Side-chain requirements of a minibinder for a Microtetraspora acyl-CoA thioesterase

An exposed β-strand edge poses a problem of selectivity. Its backbone can hydrogen-bond to almost any partner strand, so recognition depends on matching the charged and nonpolar side chains around it. The site examined here, on an acyl-CoA thioesterase from Microtetraspora, presented such an edge, flanked by helices and loops, to a series of 89-residue minibinders. All structures and binding effects were computed rather than measured.

Target sequence: MDEYAVPIDVRFHDIDGQGHLNSAVYHSYAEHARWCHLRSLGVLPEDLRAGGVGPVLLESTIRYHREVRAGQTIRTTVAYEWAEPHRRTFVLRQAFLSEDGTLAAEMESVCGLLDLRSRTLIPDPRAYLAGLSPAAHDAFGPLDALGALGVAAGDGGAG

Starting binder: MKLIVVVTRYPDGKWEHRIRLVNFSEANEDIRKDDPPPQRLAARIEELVKEAFPELEDPDHPGTGVLTLDVDPELGPEGITVLDYTLTN

Computed backbone of the complex, before any changes:
């Protein structure tokens, strides 16, 4: 898959008293990867702050499949699942992959963008993020029938 | 800040942990930039789950534990109060 991913080296202090990577550290890796992804699209925390907007995490679910130990490298993926236009929440799906590609854990987060002044969620977070840079527009922009299928693909039979 | 934590031990022995911010509209009005997010409290929450639901540590005992927590944002992990817990097998 050509999904965005960030390699993170597991440090000794990331390990709990049982010698395993705990849930708090998985959340930290997930957050780091999410910001790395946005930075790669030209979106910085100060861009959100300038708009009076703050990201919020409403719910997170982690499923654990394999134990991870210090000295391993974990690739943390970032994939957005956008809802219908004008929906206030979106889903972030993140996988934590061992060096050999095996799934160690996976995380699903329900997120939104909070308008800090009105203290309500932005009604179309996809469109908001897409407007912050040209790369974000290319990555997140509307996937209507023309954009999702490509103009050439949509004209294939009729030419 | 009020959180619900759901921990599930499945029949195949796997784990699932869910942390959810309760009363989103009300909680949003109280969210500040300095408030600890749910994921930053995860280590302390894990300890509380083990204390409340020791049965679920055994992979052969499937079930669902639900914790309801109140978090004092000034104290963070040390300001968590367990409001309720229930176990369903």
């Amino acid at each position: 898959m050509d999904e965005y991913a960030v390699p993170i080296d597991v440090r000794f202090h990331d390990i709990d008293g049982q010698g395993h990577l705990n849930s708090a550290v998985y959340h930290s890796y997930a957050e780091h990867a999410r910001w790395c992804h946005l930075r790669s699209l030209g979106v910085l925390p100060e861009d959100l702050r300038a708009g009076g907007v703050g990201p919020v995490l409403l719910e997170s679910t982690i499923r654990y499949h394999r134990e991870v130990r210090a000295g391993q490298t974990i690739r943390t993926t970032v994939a957005y699942e956008w809802a219908e236009p004008h929906r206030r929440t979106f889903v972030l799906r993140q996988a934590f992959l061992s060096e050999d590609g095996t799934l160690a854990a996976e995380m699903e987060s329900v997120c939104g963008l909070l308008d800090l002044r009105s203290r309500t969620l932005i009604p179309d977070p996809r469109a908001y993020l897409a407007g912050l840079s040209p790369a974000a527009h290319d990555a997140f922009g509307p996937l209507d029938a023309l954009g999702a299928l490509g103009v050439a693909a949509g004209d294939g039979g009729a030419g | 800040m009020k959180l619900i934590v759901v921990v599930t031990r499945y029949p195949d022995g796997k784990w699932e942990h869910r942390i959810r911010l309760v009363n989103f509209s009300e909680a949003n009005e109280d969210i500040r930039k300095d408030d600890p997010p749910p994921q930053r409290l995860a280590a302390r929450i894990e300890e509380l789950v083990k204390e409340a639901f020791p049965e679920l540590e055994d992979p052969d005992h499937p079930g669902t534990g639900v914790l309801t927590l109140d978090v004092d944002p000034e104290l963070g992990p040390e300001g968590i109060t367990v409001l309720d817990y229930t176990l369903t097998n």

In the starting model, the binder's second strand paired with target L58, S60 and I62. The following loop reached target R119 and L121, and the first helix lay against target S23, A24 and H27. Each design was made from, and compared with, the best binder so far, called the incumbent.

1. R18E/F24L altered a strand arginine salt-bridged to target E59 and a loop phenylalanine resting on target L58 and L121. The pair was predicted to destabilize the complex severely. No reliable bound arrangement emerged. Repulsion between E18 and target E59 was a plausible cause, although this design alone could not separate the edits.

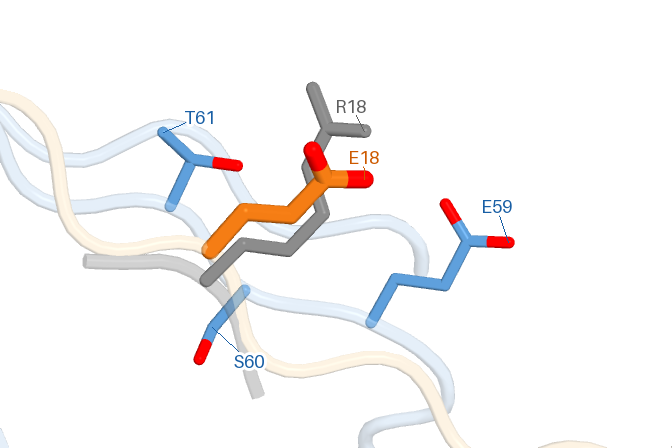
R18E beside target E59, S60 and T61, with the old side chain gray, the new one orange and target residues blue. Throughout, dashed lines are the polar contacts of just the one model drawn; the description keeps to bonds found in a majority of the models.

2. F24L alone replaced the ring that lay against target L58 and L121. Relative to the incumbent, it was predicted to bind about the same, and it was not kept. Leucine retained only the L58 contact, which apparently sufficed. This pointed to R18E as the main liability in the preceding design.

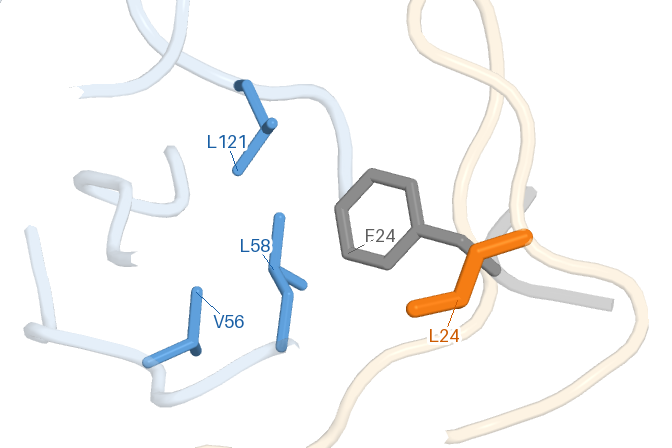
F24L with target V56, L58 and L121.

3. P37I changed a loop proline that had no persistent target contact. Predicted binding went up, and the design became the incumbent. Isoleucine also lacked a steady partner, while binder D35 came near the like-charged target E31. The contacts did not explain the gain, though removing proline may have relaxed the loop.

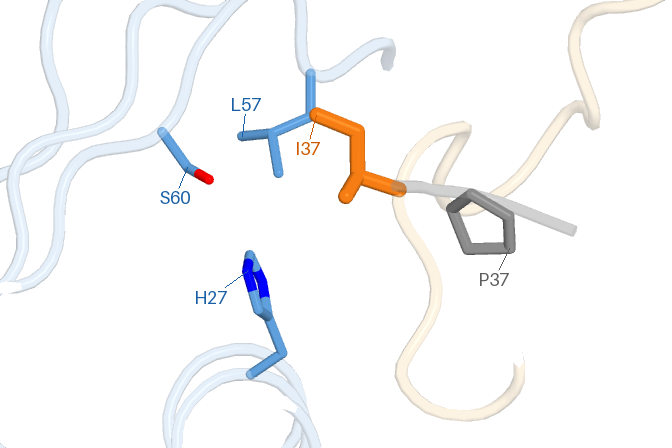
P37I with target H27, L57 and S60.

4. L21F/K33P replaced a strand leucine, which touched and shared a backbone hydrogen bond with target L58, and a loop lysine lying against target L116. The mutant was expected to bind less avidly than the incumbent. F21 touched target L57 and L58 but lost the hydrogen bond, while P33 met target G54, L114 and L116. Weaker strand pairing may have outweighed the added contacts, but neither edit was isolated.

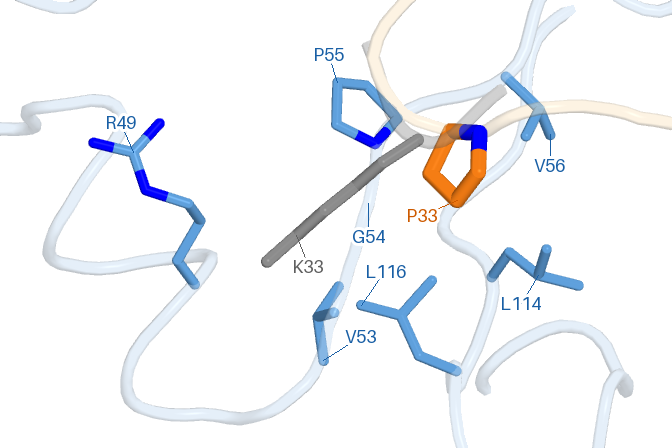
K33P amid target residues including G54, L114 and L116.

5. K33V exchanged the same lysine, next to target L116, for a small branched residue. The edit stabilized the modelled complex and was carried forward. Valine only grazed target V56, L114 and R119, and binder D35 no longer approached target E31. Relief of that repulsion, or removal of a charge from a largely nonpolar patch, may have helped.

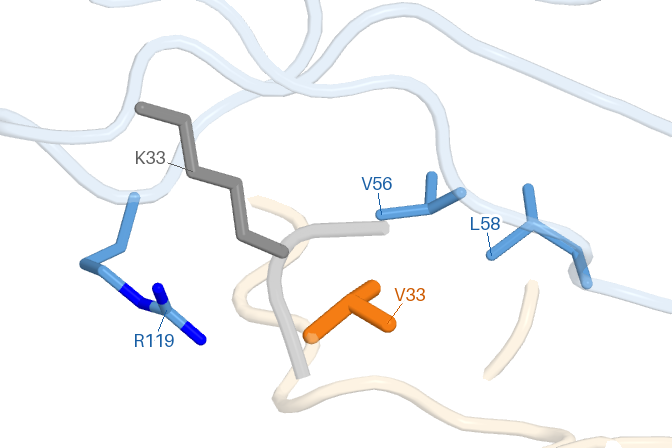
K33V near target V56, L58 and R119, with the old binder superimposed on the new pose.

6. I19S altered a strand residue whose backbone was hydrogen-bonded to target S60. Predicted binding was about equal to that of the incumbent, which stayed in place. Serine preserved the bond, although binder R18 lost some contact with target E59. A main-chain interaction presumably placed few demands on the side chain.

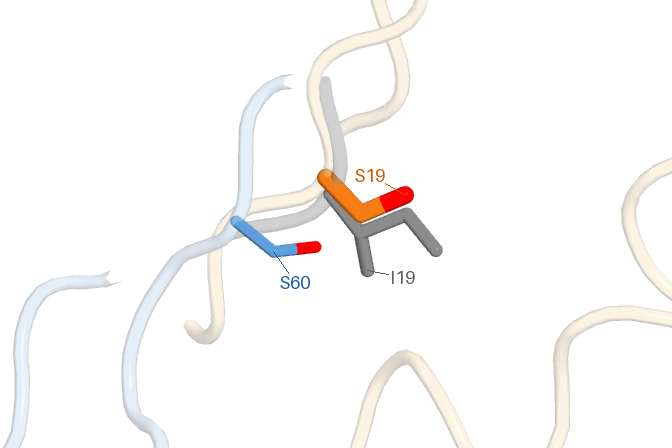
I19S opposite target S60.

7. A43R enlarged a helix alanine that only brushed target A24. Computed binding stayed roughly level, and alanine was retained. Arginine made only glancing contact with target N22 and A24, suggesting a position at the margin of the interface.

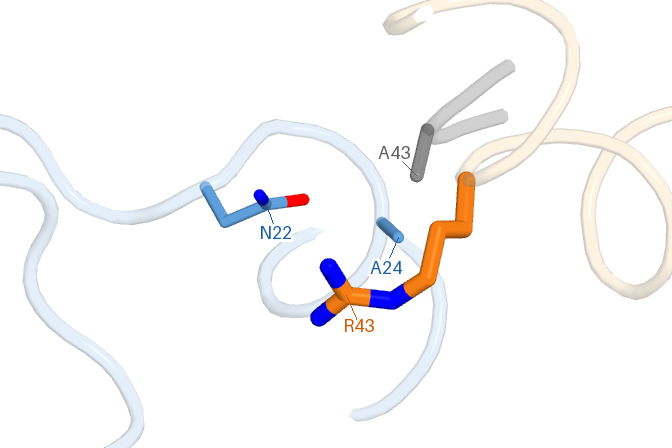
A43R with target N22 and A24.

8. K14V/W15L changed neighbouring strand residues: the lysine hydrogen-bonded to target H65, while the tryptophan leaned on target Y64 and paired with its backbone. The mutant was expected to bind more avidly and became the incumbent. V14 rested against H65, L15 kept both interactions with Y64, and binder H17 gained contact with that ring. Smaller nonpolar side chains may have seated the strand better, though the credit could not be divided.

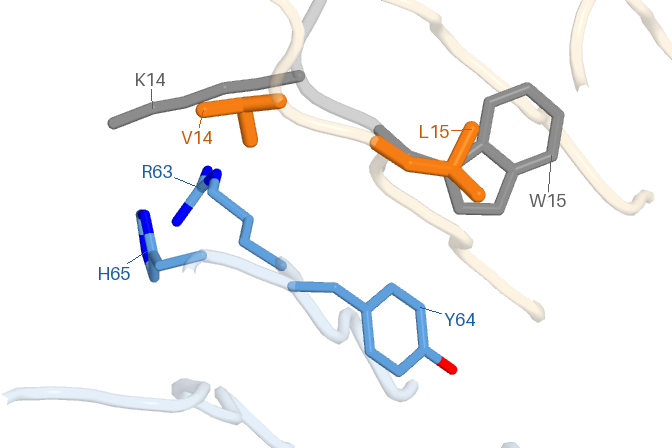
K14V/W15L with target R63, Y64 and H65.

9. I31P/E46L replaced a loop isoleucine that skimmed target R119 and a helix glutamate touching target N22. The pair was predicted to stabilize the complex, and both edits were kept. P31 met target R88 and L121, forming a backbone hydrogen bond with the latter, and L46 covered target S23 and A24. Binder H17 and I37 gained hydrogen bonds to target Y64 and L57, respectively, and binder D30 formed a salt bridge with target R88. Either a stiffer loop or a less polar helix face could have contributed.

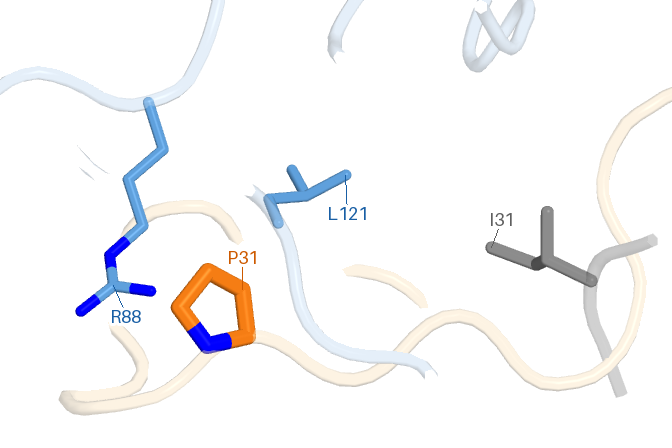
I31P near target R88 and L121, with the old binder superimposed on the new pose.

10. R20N shortened a strand arginine lying against target E59. Relative to the incumbent, it was predicted to bind worse. Asparagine still touched E59, but binder E26 lost its hydrogen bond to target T89. A positive charge beside the glutamate was probably useful even without a salt bridge.

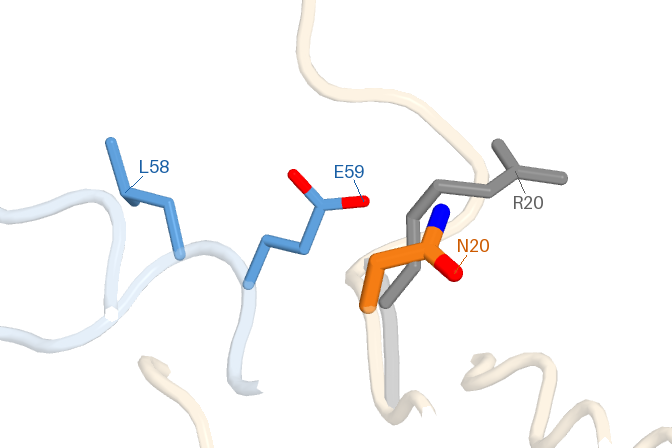
R20N with target L58 and E59.

11. H17Q/F24A removed a strand histidine that touched and hydrogen-bonded to target Y64, together with the loop ring spanning target L58, T89 and L121. Predicted binding went down. Q17 kept only the backbone pairing with target I62, and A24 reached only L58. Binder N28 took over from E26 at target R87 and T89. Loss of either ring's contacts could have accounted for the decline.

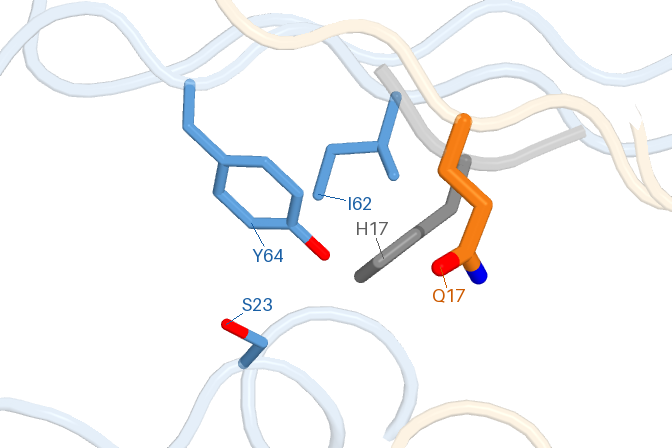
H17Q with target S23, I62 and Y64.

12. Q39D changed a helix glutamine that hydrogen-bonded to target R34 and touched target L57. The mutant was expected to bind less avidly than the incumbent. Aspartate formed a salt bridge with R34 but also sat close to target E31, and binder P31 lost its backbone bond to target L121. Repulsion between the acids likely offset the new ion pair.

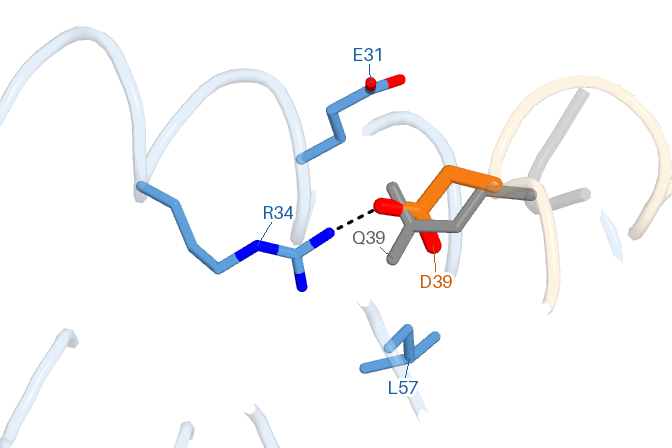
Q39D with target E31, R34 and L57.

13. H17R/R18L replaced the strand residues that engaged target Y64 and E59, respectively. The edits greatly destabilized the modelled complex. The binder shifted, with R17 now salt-bridged to E59 and L18 against target S23, I62 and Y64, while binder V14 and F24 lost contacts. Because adjacent strand side chains point in opposite directions, moving the charge by one position may have pulled the strand out of place.

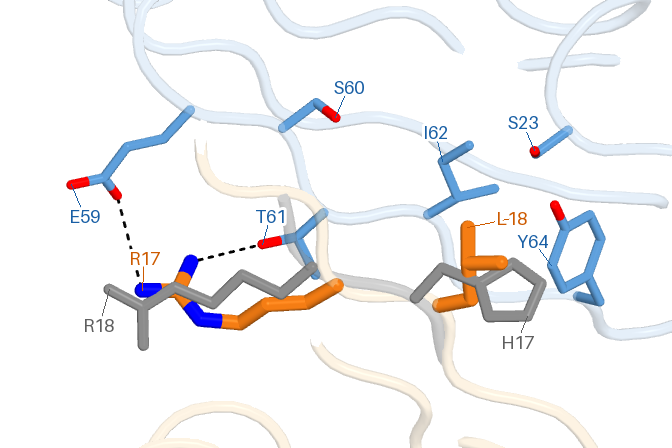
H17R/R18L among target residues including E59, I62 and Y64.

14. E16D/V33D altered a strand glutamate, which touched target T61 and formed a salt bridge with target R63, and the loop valine, by now nestled against target L58 and L121, touching L114 and backbone-bonded to R119. Computed binding fell sharply. D16 kept the salt bridge but lost its packing, and D33 had no lasting contact. A carboxylate probably suited the leucine patch poorly, although the shorter acid at position 16 may have shared the blame.

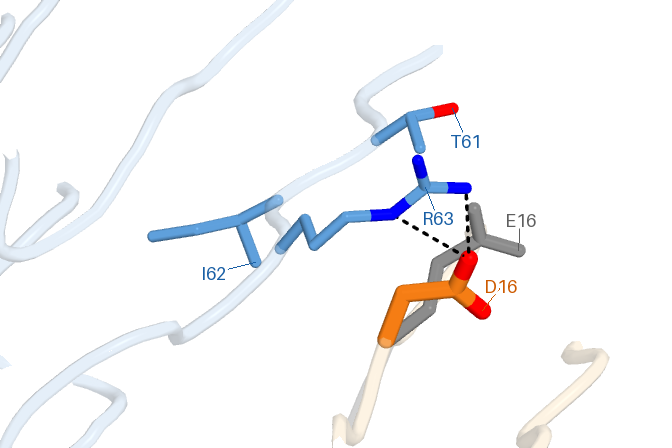
E16D with target T61, I62 and R63.

15. A42I enlarged a helix alanine in contact with target H27. It was predicted to bind better than the incumbent and replaced it. Isoleucine met the same histidine, perhaps covering more of its ring. Changes in the loop were mixed: binder P31 gained contact with target T120 but packed less against L121, and binder D30 lost its salt bridge to target R88.

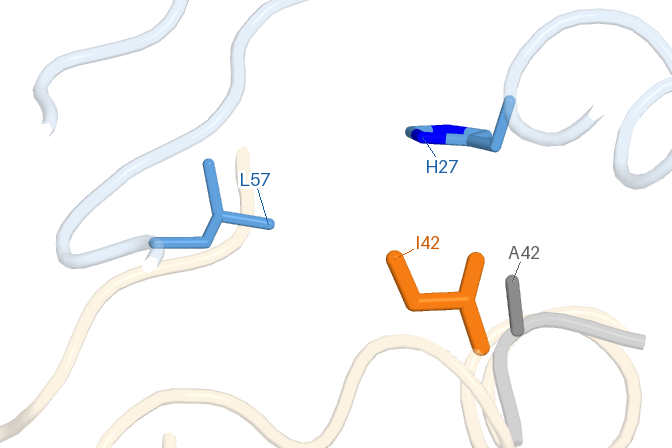
A42I with target H27 and L57.

16. V33R replaced the valine that lay against target L58 and L121 and paired with the backbone of target R119. The mutant was expected to bind less avidly. Arginine scarcely reached R119, and binder E26 and P31 lost their hydrogen bonds to target T89 and L121. Taken with the lysine and aspartate variants, this suggested that charge of either sign fitted poorly here.

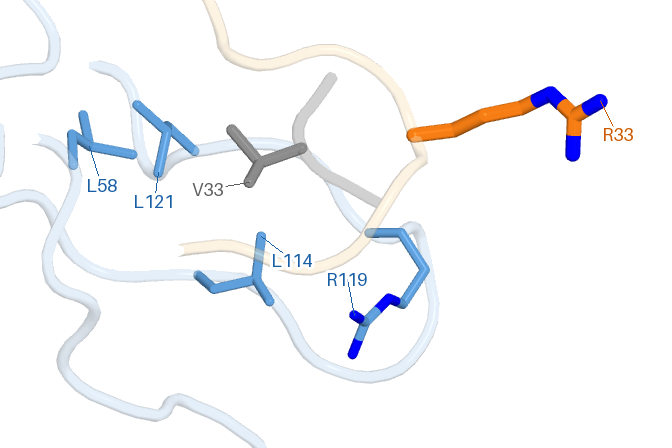
V33R with target L58, L114, R119 and L121.

17. K50R exchanged a helix lysine at the fringe of target D16 and S23 for another basic residue. Predicted binding was essentially unchanged, and the edit was not kept. Arginine found no consistent partner, so the position probably contributed little.

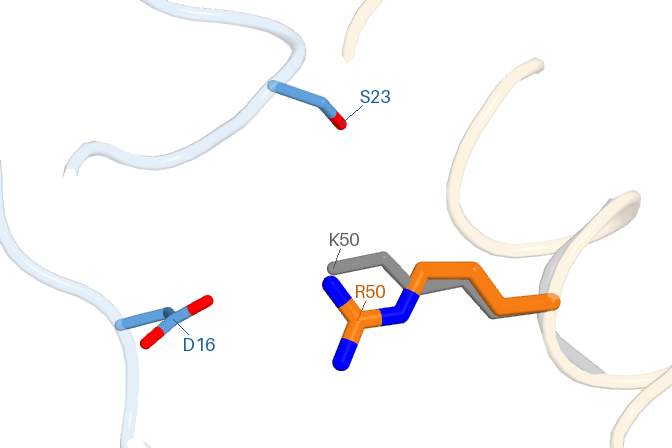
K50R with target D16 and S23.

The best binder overall was design 15, which carried K14V/W15L/I31P/K33V/P37I/A42I/E46L. It was predicted to bind far better than the start, through a confidently modelled interface.

Final binder: MKLIVVVTRYPDGVLEHRIRLVNFSEANEDPRVDDPIPQRLIARILELVKEAFPELEDPDHPGTGVLTLDVDPELGPEGITVLDYTLTN

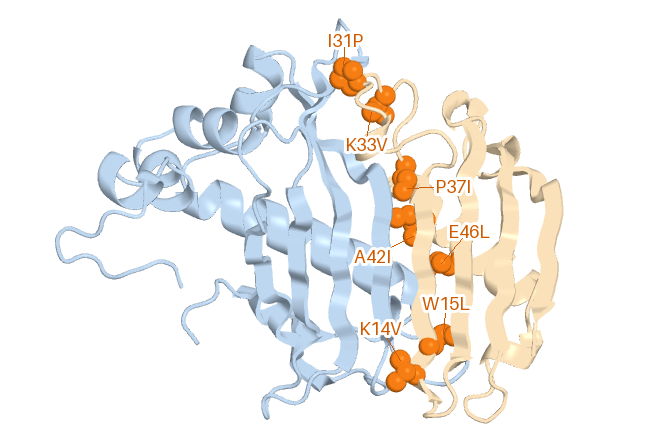
The final complex, with the target pale blue, the binder pale orange and side chains that differ from the start as orange spheres.

The predictions favored a binder strand paired with target S60, I62 and Y64 and matched to the neighbouring charges, with binder E16 facing target R63 and binder R18 and R20 facing target E59. Near target Y64 and H65, they favored aliphatic residues at binder positions 14 and 15 and histidine at 17, although these were tested only in paired edits.

In the binder's loop, the preferred combination was phenylalanine or leucine at 24, proline at 31, valine at 33 and isoleucine at 37, gathered around target L57, L58 and L121. On its helix, the models favored neutral glutamine at 39, isoleucine at 42 against target H27 and, in company with P31, leucine at 46 over target S23 and A24. The edits tried at binder positions 19, 43 and 50 mattered little. The predictions argued against removing the arginines near target E59, disturbing the strand pairing, placing a charge at binder position 33, or setting an acid beside target E31.